# Side-chain swaps in a minibinder against a thioredoxin-dependent peroxiredoxin

Target, a thioredoxin-dependent peroxiredoxin from Chloroflexota (possibly one domain of the protein): MTCASLISTVEEAADLSVEVGKQAPDFTLRDENNEKITLSELKGEPVVLMFYPLDFSPLCTTEHCSMRDSAHEQFAAAGARVYGISRDSRWTHHAFKEKENLPYSLLADMSGDVARAYGTWSEEAGVAERLTVVIGPDGVVRHLQRTENRGQERDHSESVAALQSASR

Starting minibinder, 74 residues: WNFFSKSEIVNALFEFVKTFFKAFKKLRKEGDKEELKDLIEDWKFLWKMVEFYGANEEVEEMIKKIDKYIKKIL

Folding the sequences together gives this model.
Amino acid sequence: MTCASLISTVEEAADLSVEVGKQAPDFTLRDENNEKITLSELKGEPVVLMFYPLDFSPLCTTEHCSMRDSAHEQFAAAGARVYGISRDSRWTHHAFKEKENLPYSLLADMSGDVARAYGTWSEEAGVAERLTVVIGPDGVVRHLQRTENRGQERDHSESVAALQSASR
Amino acid sequence: WNFFSKSEIVNALFEFVKTFFKAFKKLRKEGDKEELKDLIEDWKFLWKMVEFYGANEEVEEMIKKIDKYIKKIL
């Protein structure tokens, strides 16, 4: 293996950022009320991050409503905090959360840097993809849920089951 | 692959523009410079979405009016 081959492999590996069994990449983002949320400050509680493309789109709305109506209660019963993350602004998040009566905060990743760090940013589309990250109280990633097709609704029950297993 | 149909993106853009305009008017009167900077970055995202996905003429006209207003203030 040549030095050039090794350098190329390192550069491609630098694009891989989130992995089960590793510390979740830290971040600070603002919620819909302009309050700072720093992931590392939430240690002691499980955290669920739901990355999604865009507020008000029909598919994202369906996923948030499913989270609101069923999965969020189960995450909360396990002691977890749930955050939605998209590149939408805190003002758009506030309007969307209010319209859909979401019981959890939405974080504004306007630069897309957090979604990139989690390997869930689409440079072509300029939005996050559909990734759910289940993080243990120790900040370690316990589960990653991705859809195979970007137009496919995510089934939150998979991540609920993963959290319930990981919290033991 | 497409994340959205054109009708889906037009609906989302319409809600975005309404929300942006309300926030901009409020922040211009009472907001600090950092909050206004964040809102302007949201505006740049709107333009990226319009360029990539297209919008109907009504949304484009609304966006152009807001853009002129922002440029007068900044």
């Amino acid at each position: 293996m040549t030095c050039a081959s090794l350098i190329s492999t390192v550069e491609e590996a630098a694009d891989l950022s989130v992995e089960v069994g590793k510390q979740a990449p830290d971040f600070t983002l603002r919620d819909e009320n302009n309050e700072k949320i720093t992931l590392s400050e939430l240690k002691g509680e499980p955290v669920v991050l739901m990355f999604y493309p865009l507020d008000f789109s029909p598919l994202c709305t369906t996923e948030h409503c499913s989270m609101r109506d069923s999965a969020h209660e189960q995450f909360a019963a396990a002691g977890a905090r749930v955050y939605g993350i998209s590149r939408d602004s805190r003002w758009t998040h506030h309007a969307f959360k209010e319209k859909e009566n979401l019981p959890y905060s939405l974080l504004a990743d306007m630069s897309g840097d957090v979604a990139r760090a989690y390997g869930t940013w689409s440079e072509e589309a300029g939005v996050a993809e559909r990734l759910t990250v289940v993080i243990g109280p120790d900040g370690v990633v316990r589960h990653l849920q991705r859809t195979e097709n970007r137009g496919q609704e995510r089934d939150h029950s998979e991540s609920v089951a993963a959290l319930q297993s990981a919290s033991r | 692959w497409n994340f959205f149909s054109k009708s889906e993106i037009v609906n989302a853009l319409f809600e975005f523009v309404k929300t942006f305009f309300k926030a901009f008017k409020k922040l211009r009167k009472e907001g600090d410079k950092e909050e206004l900077k964040d809102l302007i970055e949201d505006w740049k995202f709107l333009w990226k979405m319009v360029e990539f996905y297209g919008a109907n003429e009504e949304v484009e006209e609304m966006i152009k009016k807001i853009d002129k207003y922002i440029k007068k203030i900044l």

The target site includes a stretch from P53 to L59, a largely helical segment from R87 to A95, and loops carrying M110, E124 to V127, and R150. Two binder helices lie across it. In helix 1, binder F3 and F4 meet target P53, A12 and E15 meet target F56, and T19, A23 and L27 meet target W91. In helix 2, binder E35 forms a salt bridge with target R90, L39 rests against target W91, and F45 and M49 contact target L54.

All structures and outcomes here are computed, and none has been tested by experiment. Each round is compared with the parent, the best design up to that point.

## Round 1: E15Q

E15Q decreases predicted affinity. In helix 1 of the binder, glutamine lies against target F56 just as glutamate does, and binder Y53 gains a contact with target A125. The two side chains are nearly the same size, so the lost negative charge is a plausible cause, although E15 has no salt bridge to confirm this. The starting design remains the parent.

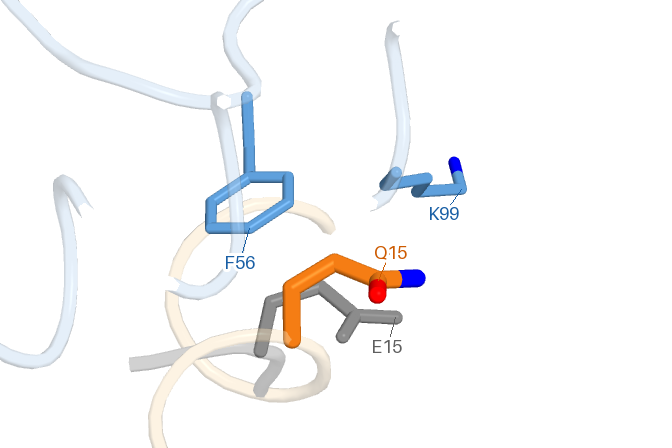
E15Q beside target F56 and K99, with the old side chain in gray, the new one in orange and target residues in blue. Only one of the repeated predictions is pictured each time, with dashes for its possible hydrogen bonds; a bond that most other predictions lack is treated as absent in the text.

## Round 2: D38F

With D38F, predicted affinity decreases. Binder D38, in helix 2, only grazes target M110, whereas phenylalanine reaches target W91, which binder E35 now touches too. The added packing evidently does not pay for the change, perhaps because an acid is useful this close to target R90. The swap is dropped.

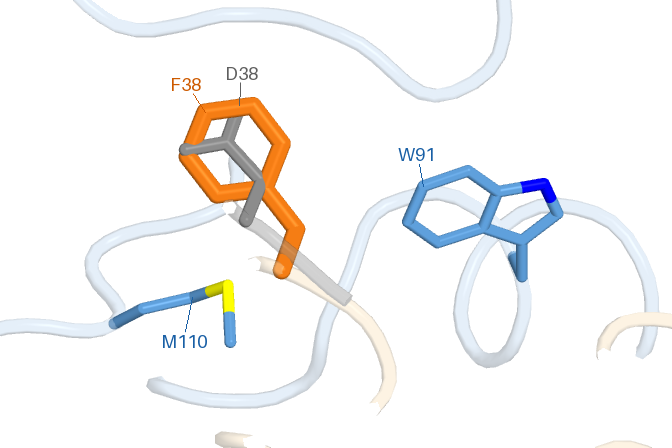
D38F with target W91 and M110.

## Round 3: E15K

E15K brings a large decrease in predicted affinity and is rejected. The parent holds E15 against target F56, but the lysine variant cannot be placed reliably on the target. Reversing the charge costs more than removing it, which suggests an electrostatic preference, possibly involving nearby target K99.

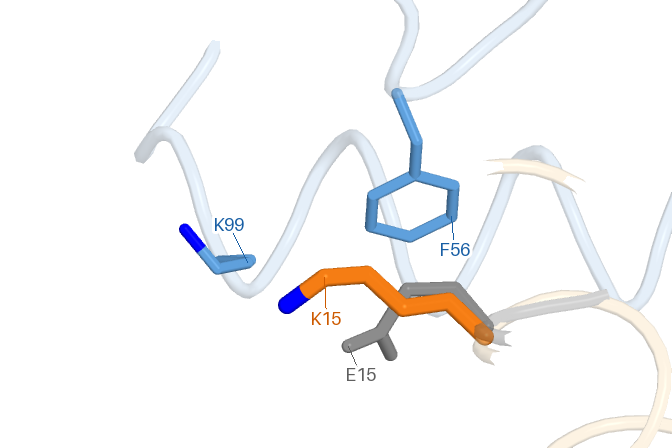
E15K near target F56 and K99.

## Round 4: E15D + K48R

Predicted affinity decreases for E15D + K48R, and the pair is discarded. The binding mode becomes uncertain, leaving no new contacts to interpret. Aspartate keeps the charge but has one less methylene to lay against target F56, while binder K48, in helix 2, has no stable target contact to lose. Shortening residue 15 may be responsible, but the two swaps cannot be separated.

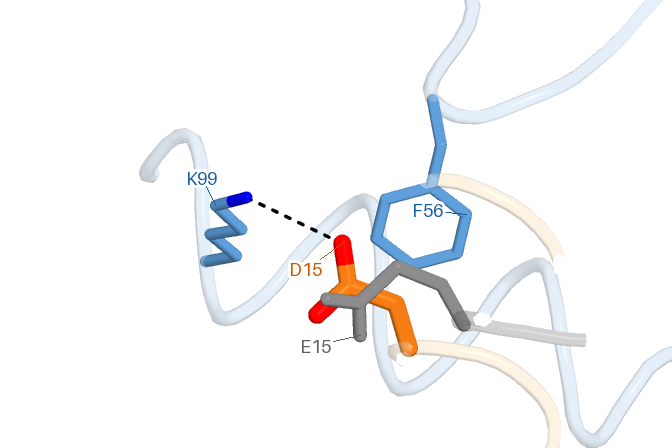
E15D near target F56 and K99.

## Round 5: F4W + K48L

F4W + K48L sharply decreases predicted affinity. In the parent, binder F4 sits against target P53, L54 and S57 at the start of helix 1. The variant has no dependable placement. An indole may be too bulky there, or leucine may be unfavorable where a charged residue stood outside the interface. Neither swap is tested alone, and neither is kept.

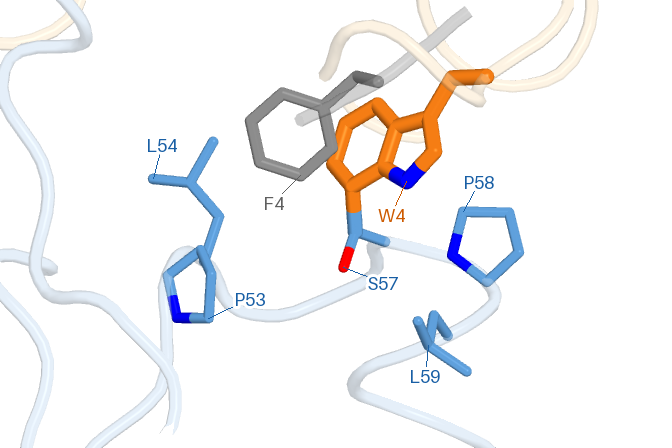
F4W with target P53, L54, S57, P58 and L59.

## Round 6: F16A

F16A increases predicted affinity. Residue 16, in binder helix 1, only brushes target T92 before and after, but the binder as a whole shifts. Binder T19 gains a hydrogen bond to target T92 and a contact with F56, and binder F4 reaches target R150. In exchange, binder F3 leaves target A125 and V127, and binder D42 loses its hydrogen bond to target S89.

Removing a large ring that contributes little contact probably lets the helix settle differently, so the benefit appears to be indirect. This design becomes the parent.

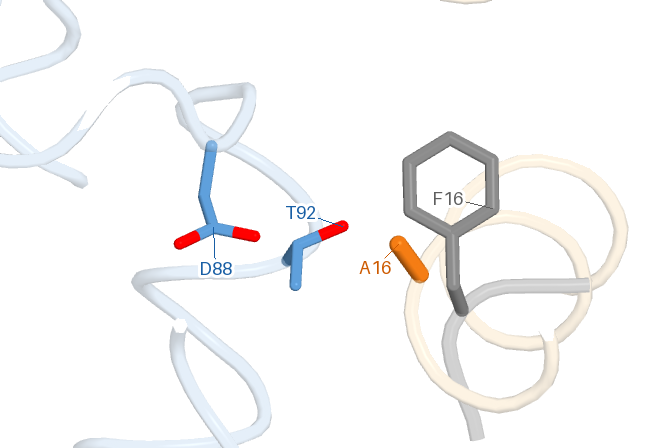
F16A with target D88 and T92.

## Round 7: D38E

Predicted affinity increases again with D38E, which is carried forward alongside F16A. In the shifted arrangement, binder D38 already forms a salt bridge with target R90. Glutamate preserves it and also lies against target W91. The extra methylene seems to let one side chain serve both neighbors, offering its carboxylate to the arginine and its aliphatic stem to the indole.

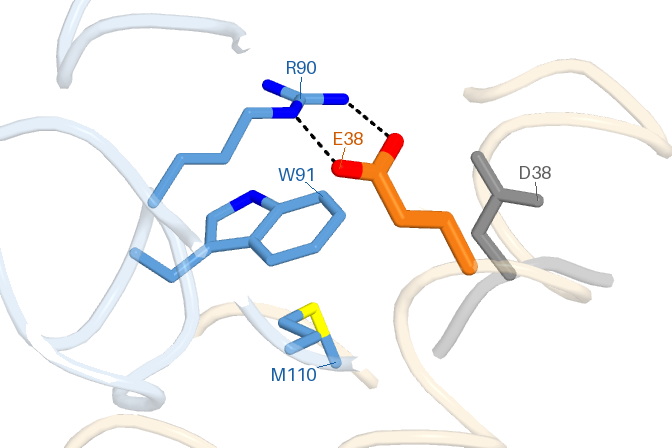
D38E with target R90, W91 and M110, the old binder superimposed on the new pose.

## Round 8: A12G + F45M

A12G + F45M decreases predicted affinity, so the parent stands. Binder A12 fits against target L54 and S57, whereas glycine only skims the stretch from L54 to S57. In helix 2, F45 lightly touches target R87, and methionine adds only faint contacts with M110 and S111. Binder E8 gains hydrogen bonds to target S57 and the L59 backbone, but binder F3, F4 and T19 lose contacts with target G151, R150 and A95, respectively.

Glycine removes a packing methyl group and tends to destabilize helices, which could explain the result, though F45M may contribute.

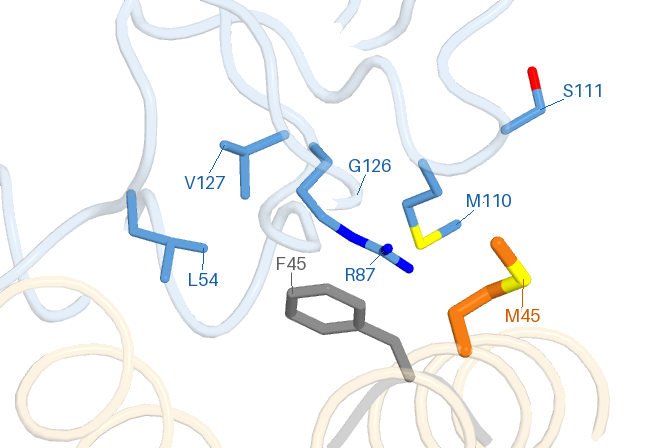
F45M with target L54, R87, M110, S111, G126 and V127.

## Round 9: L39V

L39V causes a steep decrease in predicted affinity and is not retained. Both side chains contact target W91 from helix 2, so the contacts alone do not explain the size of the effect. Valine is shorter and β-branched, and it may cover the indole less well while also suiting the helix less.

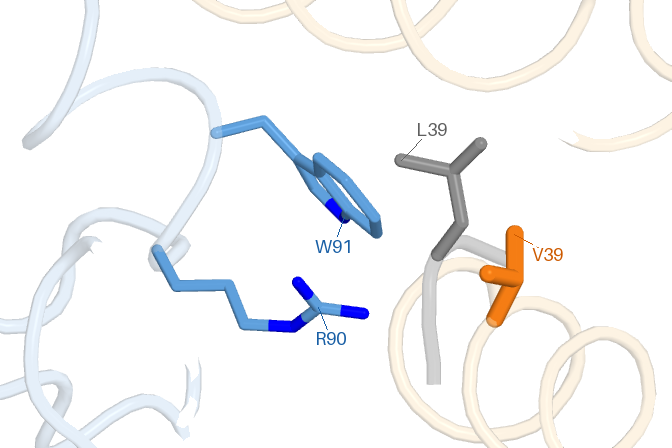
L39V with target R90 and W91.

## Round 10: A23F

A23F leaves predicted affinity essentially unchanged. Binder A23, in helix 1, touches target W91, and phenylalanine extends the contact to H94. Binder F4 also picks up target V127. There is evidently room for a ring, but the additional contact brings no clear advantage, and the parent keeps its alanine.

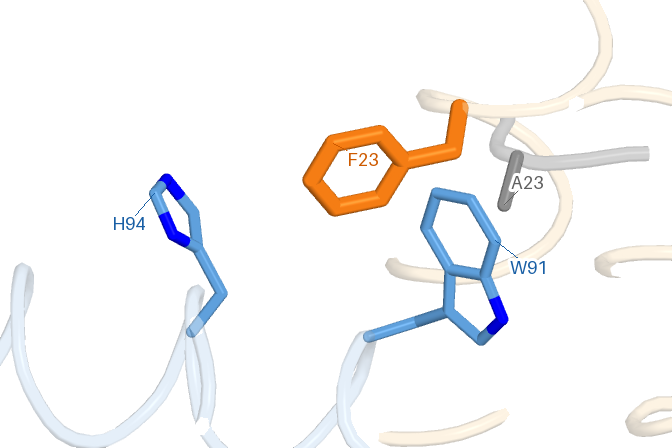
A23F with target W91 and H94.

## Round 11: E15L

For E15L, predicted affinity decreases, and the swap is set aside. Leucine keeps the contact with target F56, and binder F52 gains one with target A125. A hydrophobic side chain might seem the natural partner for phenylalanine, yet it fares worse than glutamate. Together with the earlier variants, this suggests that position 15 benefits from both negative charge and sufficient length.

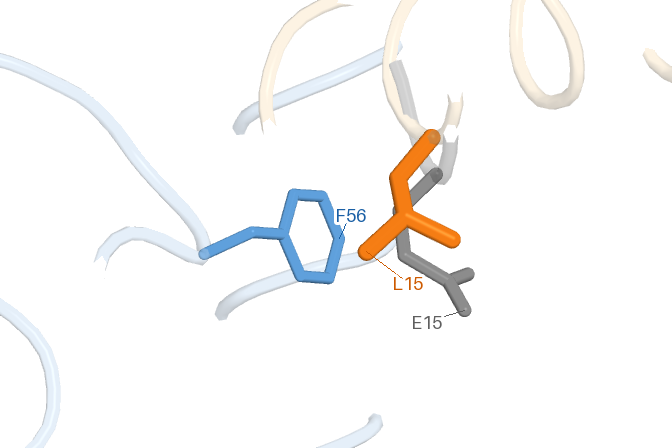
E15L against target F56.

## Round 12: E38R + E41D

E38R + E41D decreases predicted affinity. Arginine still lies against target W91, but the salt bridge to target R90 gives way to two positive charges close together. Binder residue 41 has no persistent target contact in either form, and binder F52 gains a contact with target A125. Repulsion is the likeliest explanation, although E41D is not tested separately. The parent is unchanged.

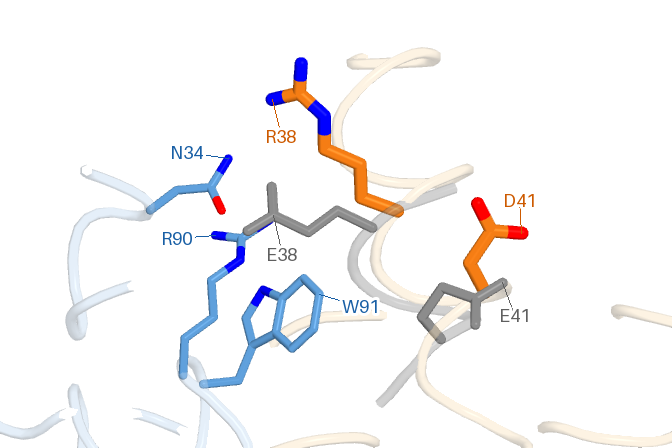
E38R + E41D with target N34, R90 and W91, the old binder superimposed on the new pose.

## Round 13: A23F + E35L

With A23F + E35L, predicted affinity increases, and both swaps enter the parent. Binder residue 23 contacts target W91 as either alanine or phenylalanine. In helix 2, residue 35 trades its salt bridge with target R90 for hydrophobic contact with W91.

Because A23F alone is neutral on the same parent, the gain points to E35L, either by itself or in cooperation with F23. Binder E38 still pairs with R90, so a second acid may be worth less than fuller enclosure of the tryptophan.

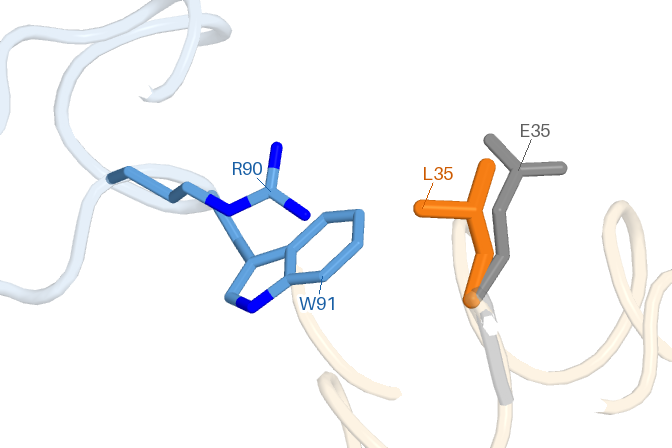
E35L with target R90 and W91, the old binder superimposed on the new pose.

## Round 14: L39V

On the new parent, L39V again decreases predicted affinity by a wide margin. Leucine contacts target W91, while the valine variant this time has no well-defined position on the target. The added F23 and L35 apparently cannot compensate for the shorter, β-branched side chain, and L39 stays.

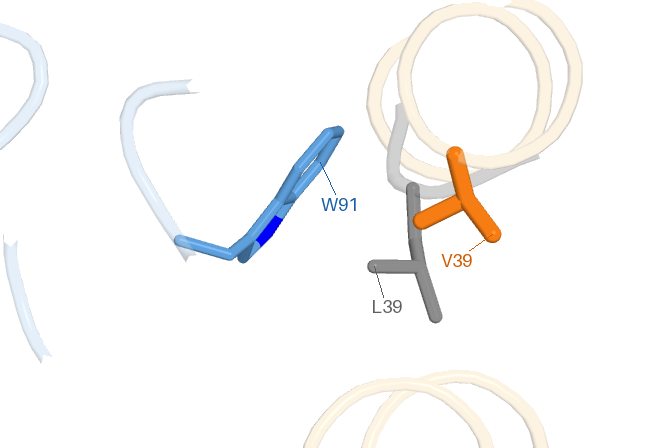
L39V with target W91.

## Round 15: S5W

Predicted affinity holds about level with S5W. Binder S5, early in helix 1, makes only glancing contact with target R150, whereas tryptophan lies against P53, V127 and R150. Binder N11 also gains a hydrogen bond to the target F56 backbone. The contacts do not explain why this larger footprint brings no benefit, and the swap is not adopted.

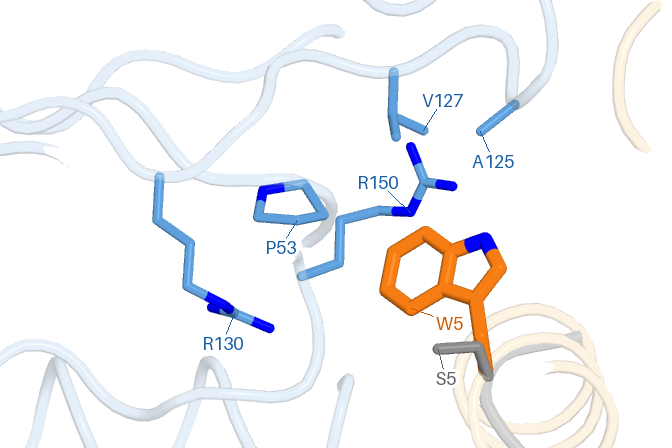
S5W with target P53, A125, V127, R130 and R150.

## Round 16: A12L + E38P

A12L + E38P decreases predicted affinity, and the parent is retained. Residue 12 moves from target L54 and S57 to F56 and S57. Proline at 38 touches target W91 and M110 but cannot form the R90 salt bridge. The binder shifts: its F3 gains target P53 and R150 and its F4 gains L54, while its I9 leaves L54 and its F20 leaves S89 and W91.

Leucine may crowd a space suited to alanine, and proline both removes a charge and interrupts helical hydrogen bonding. Either could account for the loss.

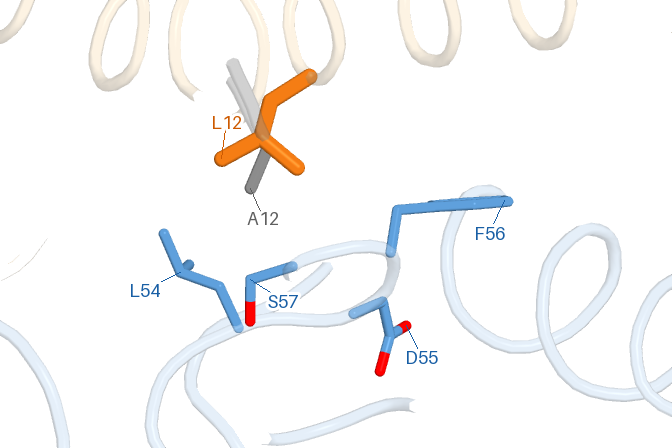
A12L with target L54, D55, F56 and S57.

## The final design

The best design comes from round 13 and carries F16A + A23F + E35L + D38E. Its predicted affinity is far higher than that of the starting design, and its interface is modelled with confidence.

Final sequence: WNFFSKSEIVNALFEAVKTFFKFFKKLRKEGDKELLKELIEDWKFLWKMVEFYGANEEVEEMIKKIDKYIKKIL

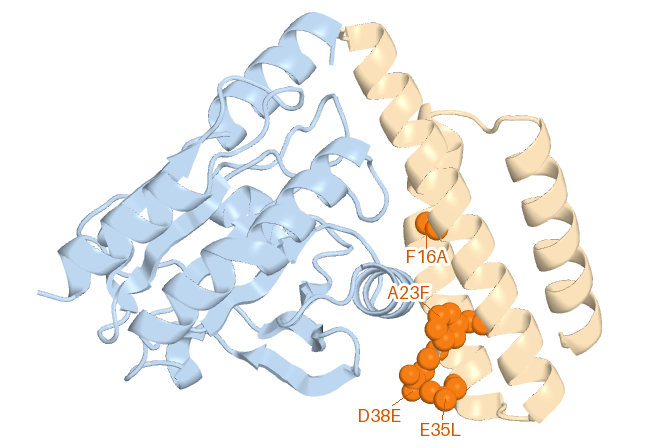
The final complex, with the target in pale blue, the binder in pale orange and the side chains that differ from the start as orange spheres.

## What this target wants from a binder

The predictions favor a hydrophobic enclosure around target W91, formed by binder F20, F23, L27, L35 and L39, with a hydrogen bond from D42. Leucine is strongly preferred to valine at 39, whereas the ring at 23 is neutral on its own. Beside this cluster, target R90 is best served by glutamate at binder position 38, and with that pair in place position 35 can be hydrophobic.

Along the target stretch from L54 to L59, the favored design places I9 and A12 against L54, E15 against F56, and E8 in a hydrogen bond with the L59 backbone. Position 15 does best as glutamate, and position 16 does better small. In helix 2, binder F45, M49 and Y53 extend the interface to target R87, M110 and A125, though their individual contributions are not isolated.

The predictions argue against valine at 39, neutral or positive replacements at 15, and loss of the acid at 38. On the weaker evidence of paired swaps, they also disfavor tryptophan at 4 and glycine or leucine at 12. Added bulk at 5 or 23 alone makes more contact without raising predicted affinity, so a larger footprint is not in itself a reason to keep a swap.